The surface that this nanobody covered on its target, the UPF0235 protein IPL57_00655 from Burkholderiales, was a mostly helical patch of leucine, isoleucine, alanine and tryptophan, with polar residues and loops alongside.

Target sequence: MASVSEEPDLLACLTANADGCALRVQIVPNAASTGCAGFHDGALRVRVQSPPIDGRANQALLRWLTEGLGLPGRAASLLSGHSARSKRVQLDCPRAQVAIWLLTQLPPDKGKQ

Starting nanobody: QWQLVESGGGLVQAGGSLRLSCTASGFTFSLYVMGWYRQTAGNEREWVAAISPGGITLYADSVKGRFTISRDNAKNTVYLQMNSLKPEDTAVYYCAAIRSSRGGRGRFYRYWGQGTPVTVSS

Modelled complex:
């Protein structure tokens, strides 16, 4: 085997930058509620209640991030993917703090009994 | 009353090892992400390592390969094995219990221990 696929890779979805970090997101659309759905291919999978090309999906994503991290609304903004399932989000929050918060958000199948 | 009590700190020469422990009481330990942070005078606490209830670990780049976090849910205890210590690792080390509230309304709580000092001499 020439490669090994490892999932989830929580740190792989986060890239530190001057203002905090960038987060790679893959939207799981038309869900019952917004929340973490694990990791895939170096991206955080996030369930949202609307289609991924809807501005409401973007707003739901950004709100979920800022409310979960305890940040003001302006601390999260889209870098790319406004009309796409694959999105990049700027977070004005240190990479380490986002990573630790993501540990608290993991689906229960990994930390459950 | 929530309580976290760290132990195992001390003076060690560079290249040496220490094992820190943190024993928890007053909450359901097995439900919390546990972490280690460290602080030098005049600076903010710096994250070192974290471990999920199910054992998924994260490390700061500065300690990867040298430090190992582990937990024993039956003993309500989290550990930090620190190997290949450097003078730069000198700090007060703090245990943290970390949980986000349901609903996500800015409730990223960190409950802290009192700290255990570690000094690494050259």
């Amino acid at each position: 085997m020439a490669s090994v696929s490892e999932e989830p890779d929580l740190l792989a979805c986060l890239t530190a930058n001057a203002d905090g970090c960038a987060l790679r997101v893959q939207i799981v659309p038309n869900a019952a509620s917004t929340g973490c759905a694990g990791f895939h291919d170096g991206a955080l999978r996030v369930r949202v209640q609307s289609p991924p090309i809807d501005g409401r999906a973007n707003q739901a994503l950004l709100r979920w991030l800022t409310e979960g991290l305890g940040l003001p609304g302006r601390a999260a903004s889209l870098l790319s993917g406004h009309s796409a399932r694959s999105k990049r989000v700027q977070l004005d929050c240190p990479r380490a703090q986002v990573a630790i918060w993501l540990l608290t958000q993991l689906p229960p199948d990994k930390g459950k009994q | 009353q929530w309580q976290l009590v760290e132990s195992g700190g001390g003076l060690v020469q560079a290249g040496g090892s220490l094992r820190l422990s943190c024993t928890a009481s007053g909450f359901t330990f097995s439900l919390y992400v546990m972490g280690w942070y460290r602080q030098t005078a005049g600076n903010e606490r710096e994250w070192v390592a974290a471990i999920s209830p199910g054992g998924i670990t994260l490390y700061a780049d500065s300690v990867k390969g040298r430090f190992t976090i582990s937990r024993d849910n039956a003993k309500n205890t989290v550990y930090l094995q620190m190997n290949s210590l450097k003078p730069e690792d000198t700090a007060v080390y703090y245990c943290a219990a970390i949980r986000s509230s349901r609903g996500g309304r800015g409730r990223f709580y960190r409950y802290w221990g009192q700290g255990t000092p570690v000094t690494v001499s050259s």

Numbering is sequential along each chain rather than by an antibody scheme. At the start, the binder's Val33, Trp47, Ile56, Leu58, Ile98 and Phe108 lay along the target helix running from Arg95 to Gln105, and Leu58 also reached the target's Leu10 and Leu11. Each design was made from, and compared with, the best one so far, called the template. All structures and outcomes here were computed from a model, so they are plausible predictions that no measurement has confirmed.

## Design 1: R107Q

R107Q, in CDR3, was predicted to be harmless. Arg107 had only grazed the target's Glu67, while the glutamine rested on the target's Gly70. Elsewhere, binder Ser52 met target Leu103 and binder Ile56 met target Glu6. These additions brought no advantage, and the template stayed.

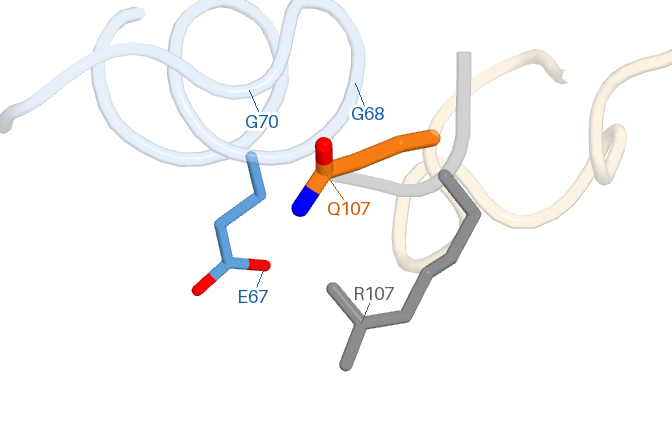
R107Q, with the old side chain in gray, the new one in orange, and target Glu67, Gly68 and Gly70 in blue. In every panel, a dashed line is a polar contact in that particular model; the text goes by what most predictions agree on, which may be fewer bonds.

## Design 2: P53R

P53R, in CDR2, was predicted to stabilize the complex. Proline had made no lasting contact, whereas arginine hydrogen-bonded to the backbone of target Leu106 and lay against target Pro108. Its length and donor groups probably let it engage this loop beyond the helix. Binder Ser52 also met target Leu103, as it had without benefit in design 1. This design became the template.

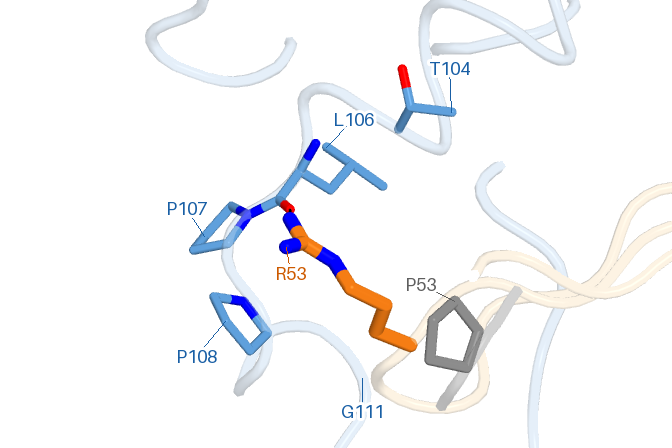
P53R beside target Leu106, Pro107 and Pro108.

## Design 3: R107G

The model predicted R107G to be tolerated. Arg107, which in this template leaned on target Gly70, gave way to a glycine whose backbone hydrogen-bonded to that of target Glu67. The side chain appeared dispensable, but the edit was not kept.

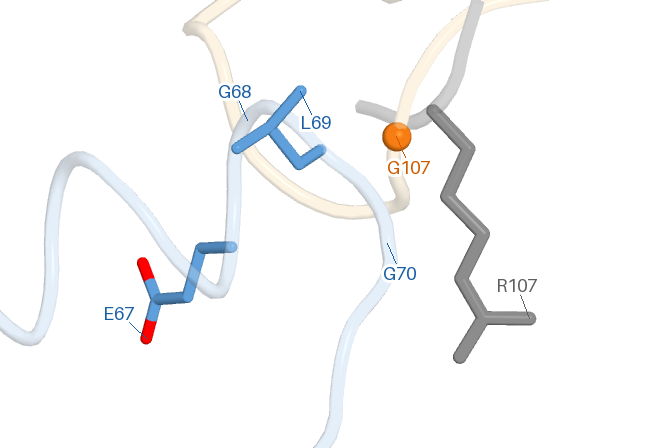
R107G near target Glu67, Gly68 and Gly70.

## Design 4: G106D

G106D, in CDR3, was predicted to be neutral. Glycine had brushed target Glu67 and Gly68, and aspartate found no steady partner, so there was probably little to lose. The template was unchanged.

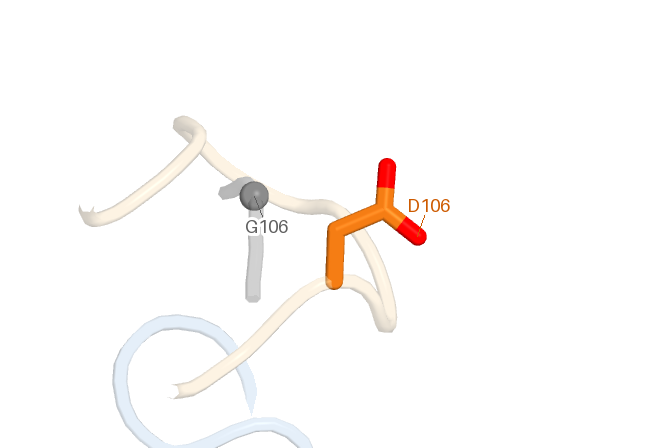
G106D, with the template laid onto the new pose and no target residue near enough to draw.

## Design 5: Y59S

By the score, Y59S in CDR2 was level with the template, which stayed. The tyrosine had rested against target Glu6 and serine lost that contact, suggesting that it contributed little.

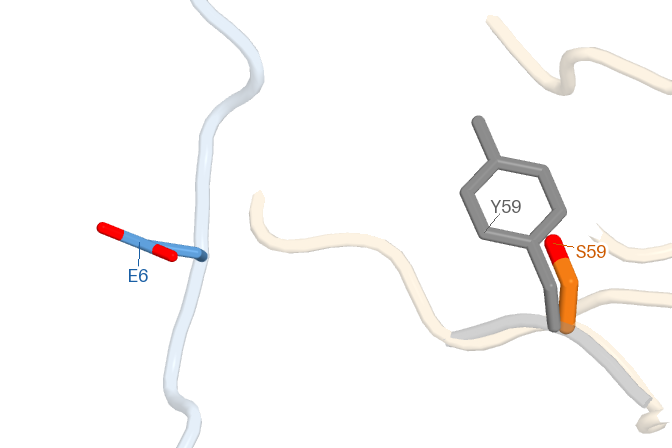
Y59S and target Glu6.

## Design 6: V33Y

V33Y, in CDR1, was predicted to be severely damaging and was dropped. Tyrosine touched target Leu103 and Thr104 as valine had, but the binder shifted. Its Arg53 lost target Leu106 and Pro108, and its Ile56 left target Glu7. The ring was probably too large to sit against the helix without displacing CDR2.

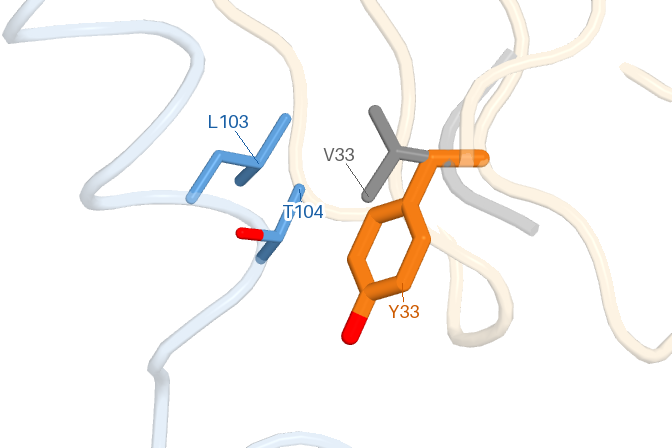
V33Y against target Leu103 and Thr104.

## Design 7: I56Q

I56Q, in CDR2, was predicted to be harmful. Isoleucine had packed against target Glu7 and Leu103, while glutamine only skimmed these and target Leu106. A polar amide seemed a poor replacement for hydrocarbon beside two leucines, and the template kept Ile56.

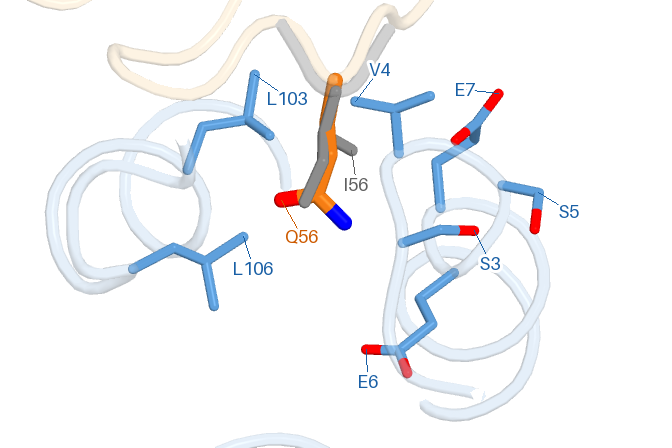
I56Q among target Glu7, Leu103 and Leu106.

## Design 8: S52I+G54Q+G55R

The CDR2 combination S52I+G54Q+G55R was far inferior by the score and was discarded. Ile52 kept serine's contact with target Leu103. Both glycines had been at the fringe of the interface; Gln54 made no steady contact, and Arg55 formed a salt bridge with target Asp109 but approached the like charge of target Lys112. Binder Arg53 moved its hydrogen bond from the target's Leu106 backbone to that of Pro107 and also met target Asp109. Crowding, repulsion or lost glycine flexibility could each have contributed.

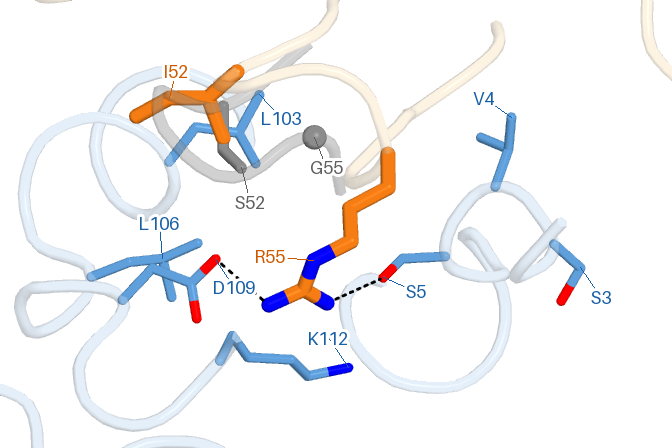
G55R and S52I with target Leu103, Leu106, Asp109 and Lys112.

## Design 9: I56V+L58I+F108M

Together, I56V+L58I+F108M were predicted to be advantageous, and this design became the template. In CDR2, Val56 kept target Glu7 and Leu103 and added Leu106, while Ile58 exchanged target Leu10 for Ile100, retaining Leu11, Ala99 and Leu103. In CDR3, Met108 stayed on target Trp101 and traded target Gln97 for Ile100. All three remained hydrophobic, so a better fit of shape was the likely gain, though no single edit could be credited.

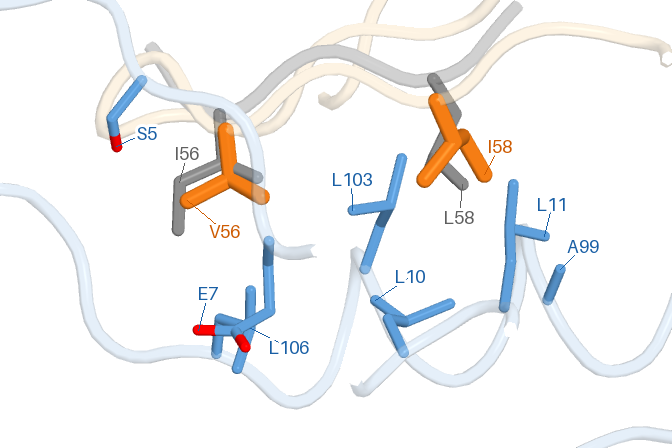
L58I and I56V with target Glu7, Leu10, Leu11, Ala99, Leu103 and Leu106.

## Design 10: S100T+G103R+R105G

S100T+G103R+R105G, all in CDR3, was predicted to destabilize the complex and was not kept. Thr100 settled on target Thr104, which serine had only grazed, and Arg103, like the glycine before it, found no partner. Removing Arg105 broke a salt bridge to target Glu67, and a backbone hydrogen bond between binder Thr57 and target Ser5 also vanished. This design alone could not show which change mattered.

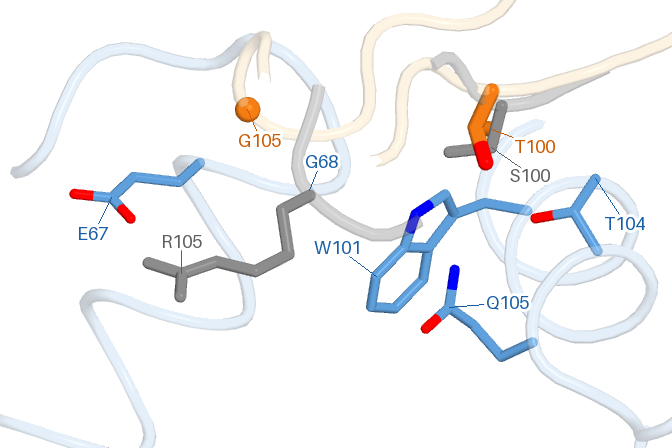
S100T and R105G with target Glu67, Gly68, Trp101, Thr104 and Gln105.

## Design 11: S52F+R53L+R107S

The prediction for S52F+R53L+R107S was that it would be very harmful, and the template stayed. The binder could not be placed reliably, so no new contacts could explain the result. Leucine cannot make Arg53's side-chain hydrogen bond to target Leu106, and phenylalanine may not have fitted where Ser52 met target Leu103. Binder Arg107 had made only faint contacts.

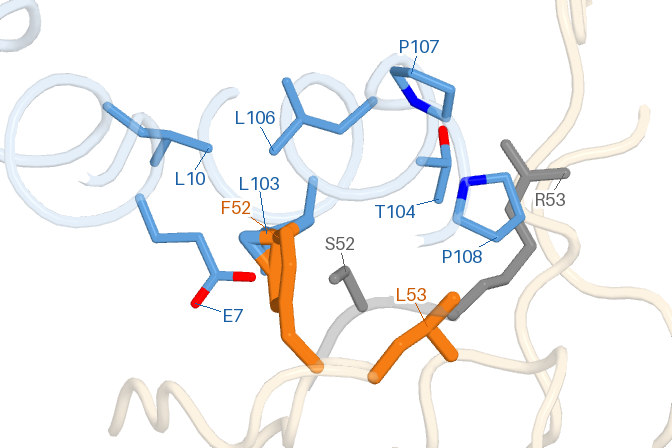
R53L and S52F with target Leu103, Leu106 and Pro108.

## Design 12: R105G

On its own, R105G was predicted to be tolerated, though it was not adopted. Glycine made only glancing contacts, losing the salt bridge to target Glu67, and binder Thr57 again lost its bond to target Ser5. Neither interaction seemed essential, so the setback in design 10 probably involved S100T, G103R or the combination.

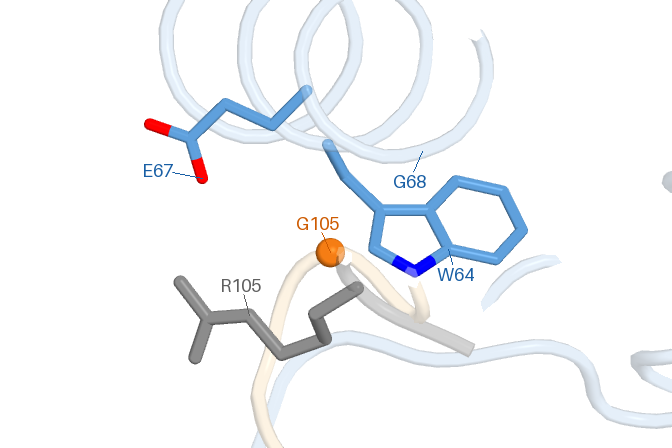
R105G near target Trp64, Glu67 and Gly68.

## Design 13: R53P+I58L+M108F

Restoring three starting residues with R53P+I58L+M108F was predicted to be damaging. Pro53 lost the hold on target Leu106 and Pro108, and Leu58 returned from target Ile100 to Leu10. Phe108 touched target Ile100 and Trp101 just as methionine had, which hinted that the CDR2 edits mattered more. A new hydrogen bond from binder Ser100 to the backbone of target Thr104 did not compensate, and the template stood.

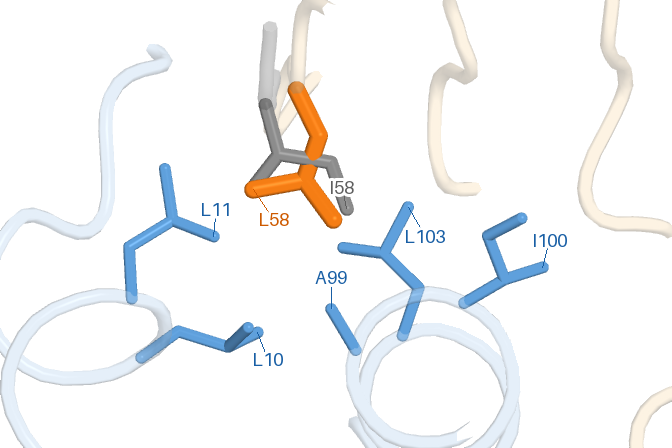
I58L among target Leu10, Leu11, Ala99, Ile100 and Leu103.

## Design 14: I58V

I58V was inferior by the score, so Ile58 remained. Valine, one carbon smaller, touched target Leu10, Leu11 and Leu103 but no longer Ala99 or Ile100. Binder Thr57 also lost its bond to target Ser5. The shorter side chain probably underfilled the hydrophobic space between the two helical segments.

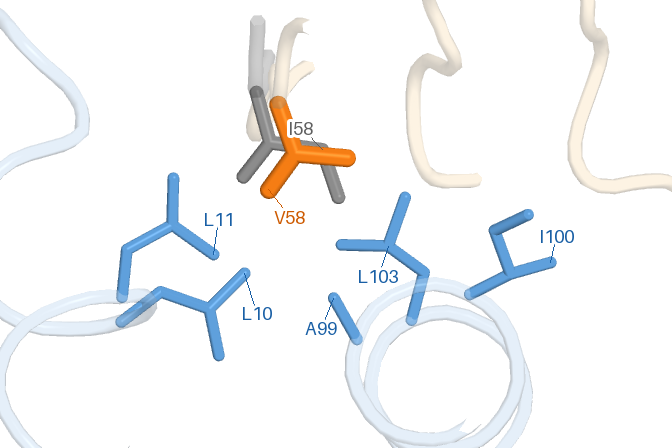
I58V among target Leu10, Leu11, Ala99, Ile100 and Leu103.

## Design 15: G104R

G104R, in CDR3, was predicted to be harmless and was not carried forward. Glycine had lightly touched target Trp101 and Gln105. Arginine merely brushed target Glu67, forming no salt bridge despite the opposite charges.

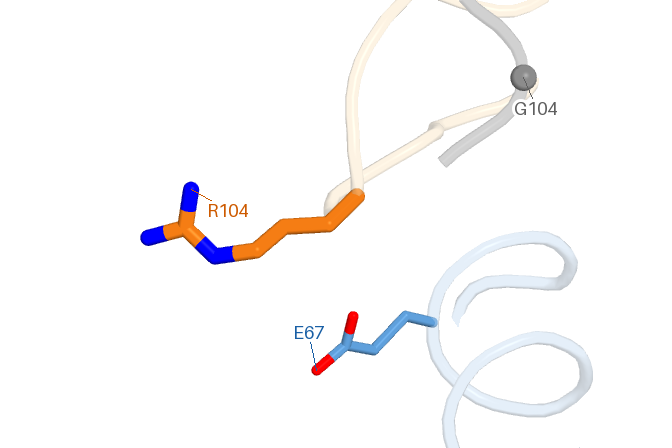
G104R near target Glu67, with the template laid onto the new pose.

## Design 16: V56Y+R105Y+M108Y

Three tyrosines, V56Y+R105Y+M108Y, were predicted to destabilize the complex and were dropped. Tyr56 lay against target Pro8, Leu10, Leu103 and Leu106 and hydrogen-bonded to the target backbone at Asp9 and Leu10. Tyr105 gave up the salt bridge to target Glu67, and Tyr108 kept methionine's partners. Meanwhile binder Ser52, Thr57 and Ile58 lost contacts with target Leu103, Ser5 and Ile100, respectively. The added bulk may have won contacts at its neighbors' expense, but no edit was isolated.

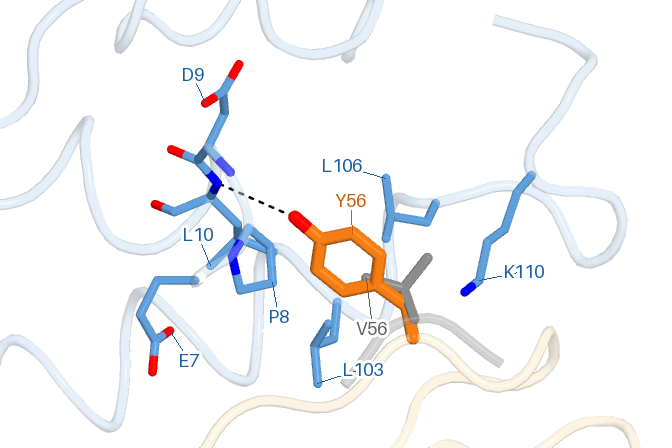
V56Y with target Pro8, Asp9, Leu10, Leu103 and Leu106.

## Design 17: S52M

S52M was predicted to be highly damaging, and Ser52 stayed. Methionine kept target Leu103 and reached target Leu106, but binder Val56 lost that same leucine and binder Thr57 lost its bond to target Ser5. A large side chain here probably crowded CDR2, which would also fit designs 8 and 11.

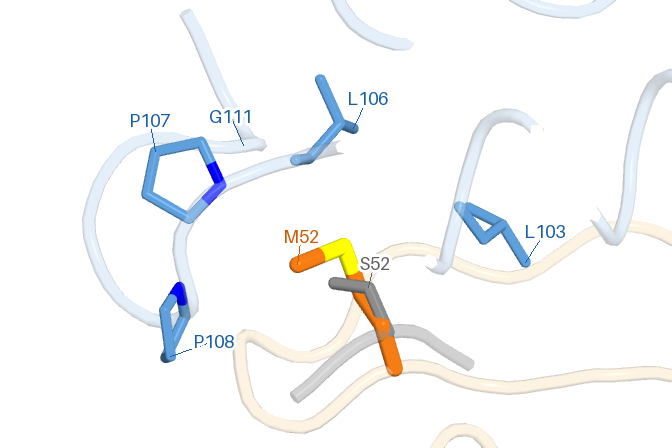
S52M beside target Leu103, Leu106, Pro107 and Pro108.

## Design 18: R105H

With R105H, the predicted effect was neutral and the template was retained. Histidine only grazed target Glu67, and the bond from binder Thr57 to target Ser5 disappeared. As with glycine, arginine's salt bridge appeared expendable.

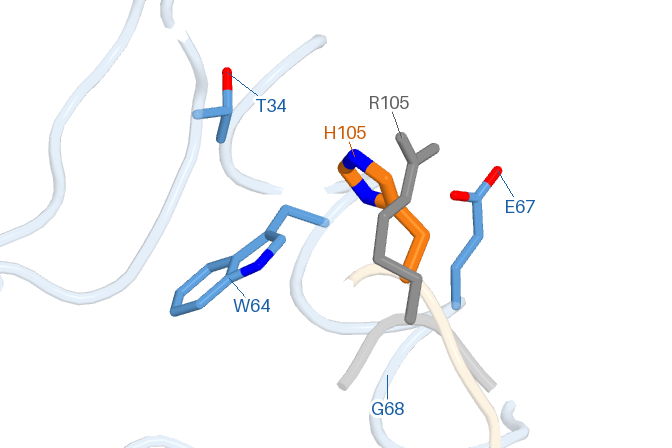
R105H near target Trp64, Glu67 and Gly68.

## Design 19: V33G

V33G was predicted to be harmful and was not kept. Without a side chain, the position lost its packing against target Leu103 and Thr104. Taken with V33Y, this suggested a space that needed filling but had limited room.

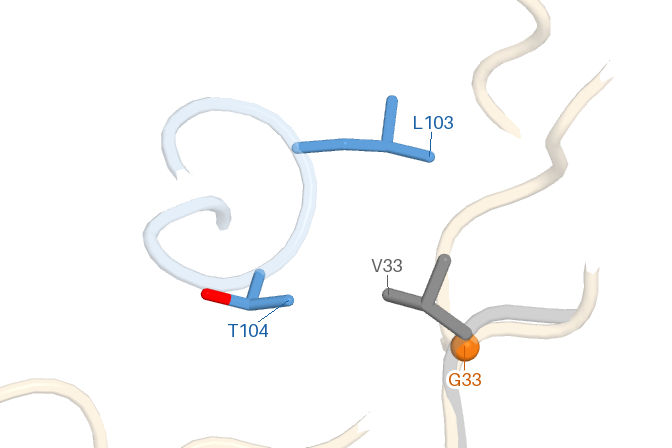
V33G with target Leu103 and Thr104.

## The best design

Design 9, carrying P53R+I56V+L58I+F108M, was the best overall. It was far superior to the starting nanobody by the score, and its interface was modelled with confidence.

Final sequence: QWQLVESGGGLVQAGGSLRLSCTASGFTFSLYVMGWYRQTAGNEREWVAAISRGGVTIYADSVKGRFTISRDNAKNTVYLQMNSLKPEDTAVYYCAAIRSSRGGRGRMYRYWGQGTPVTVSS

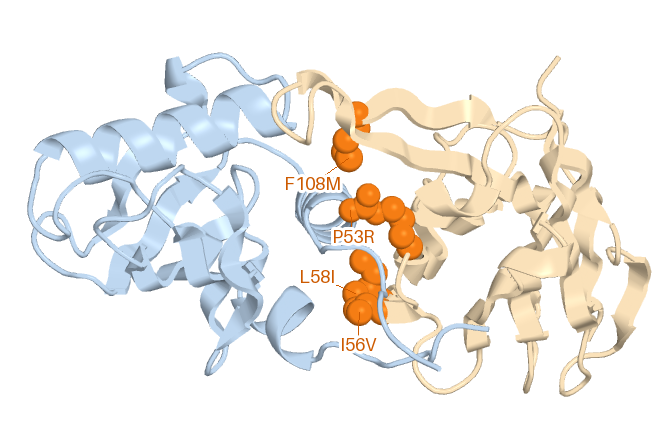
The final complex, with the target in pale blue, the binder in pale orange and the side chains that differ from the start as orange spheres.

## What this target wants

The predictions favored close hydrophobic packing on the target helix around Ile100 and Leu103. On the binder, that meant compact, branched side chains: valine at 33, valine or isoleucine at 56, and isoleucine at 58. Binder Trp47 and Ile98, never edited, and Met108, never tested alone, completed the cover. The predictions also favored a small residue at binder position 52 and an arginine at 53 that could reach the backbone of target Leu106.

They disfavored bulk at binder positions 33 and 52, a polar amide at 56, and trimming 33 or 58. Single edits at binder positions 59 and 104 to 107 changed little, even when a salt bridge was lost, and extra contacts were no help in designs that disturbed the seating of CDR2.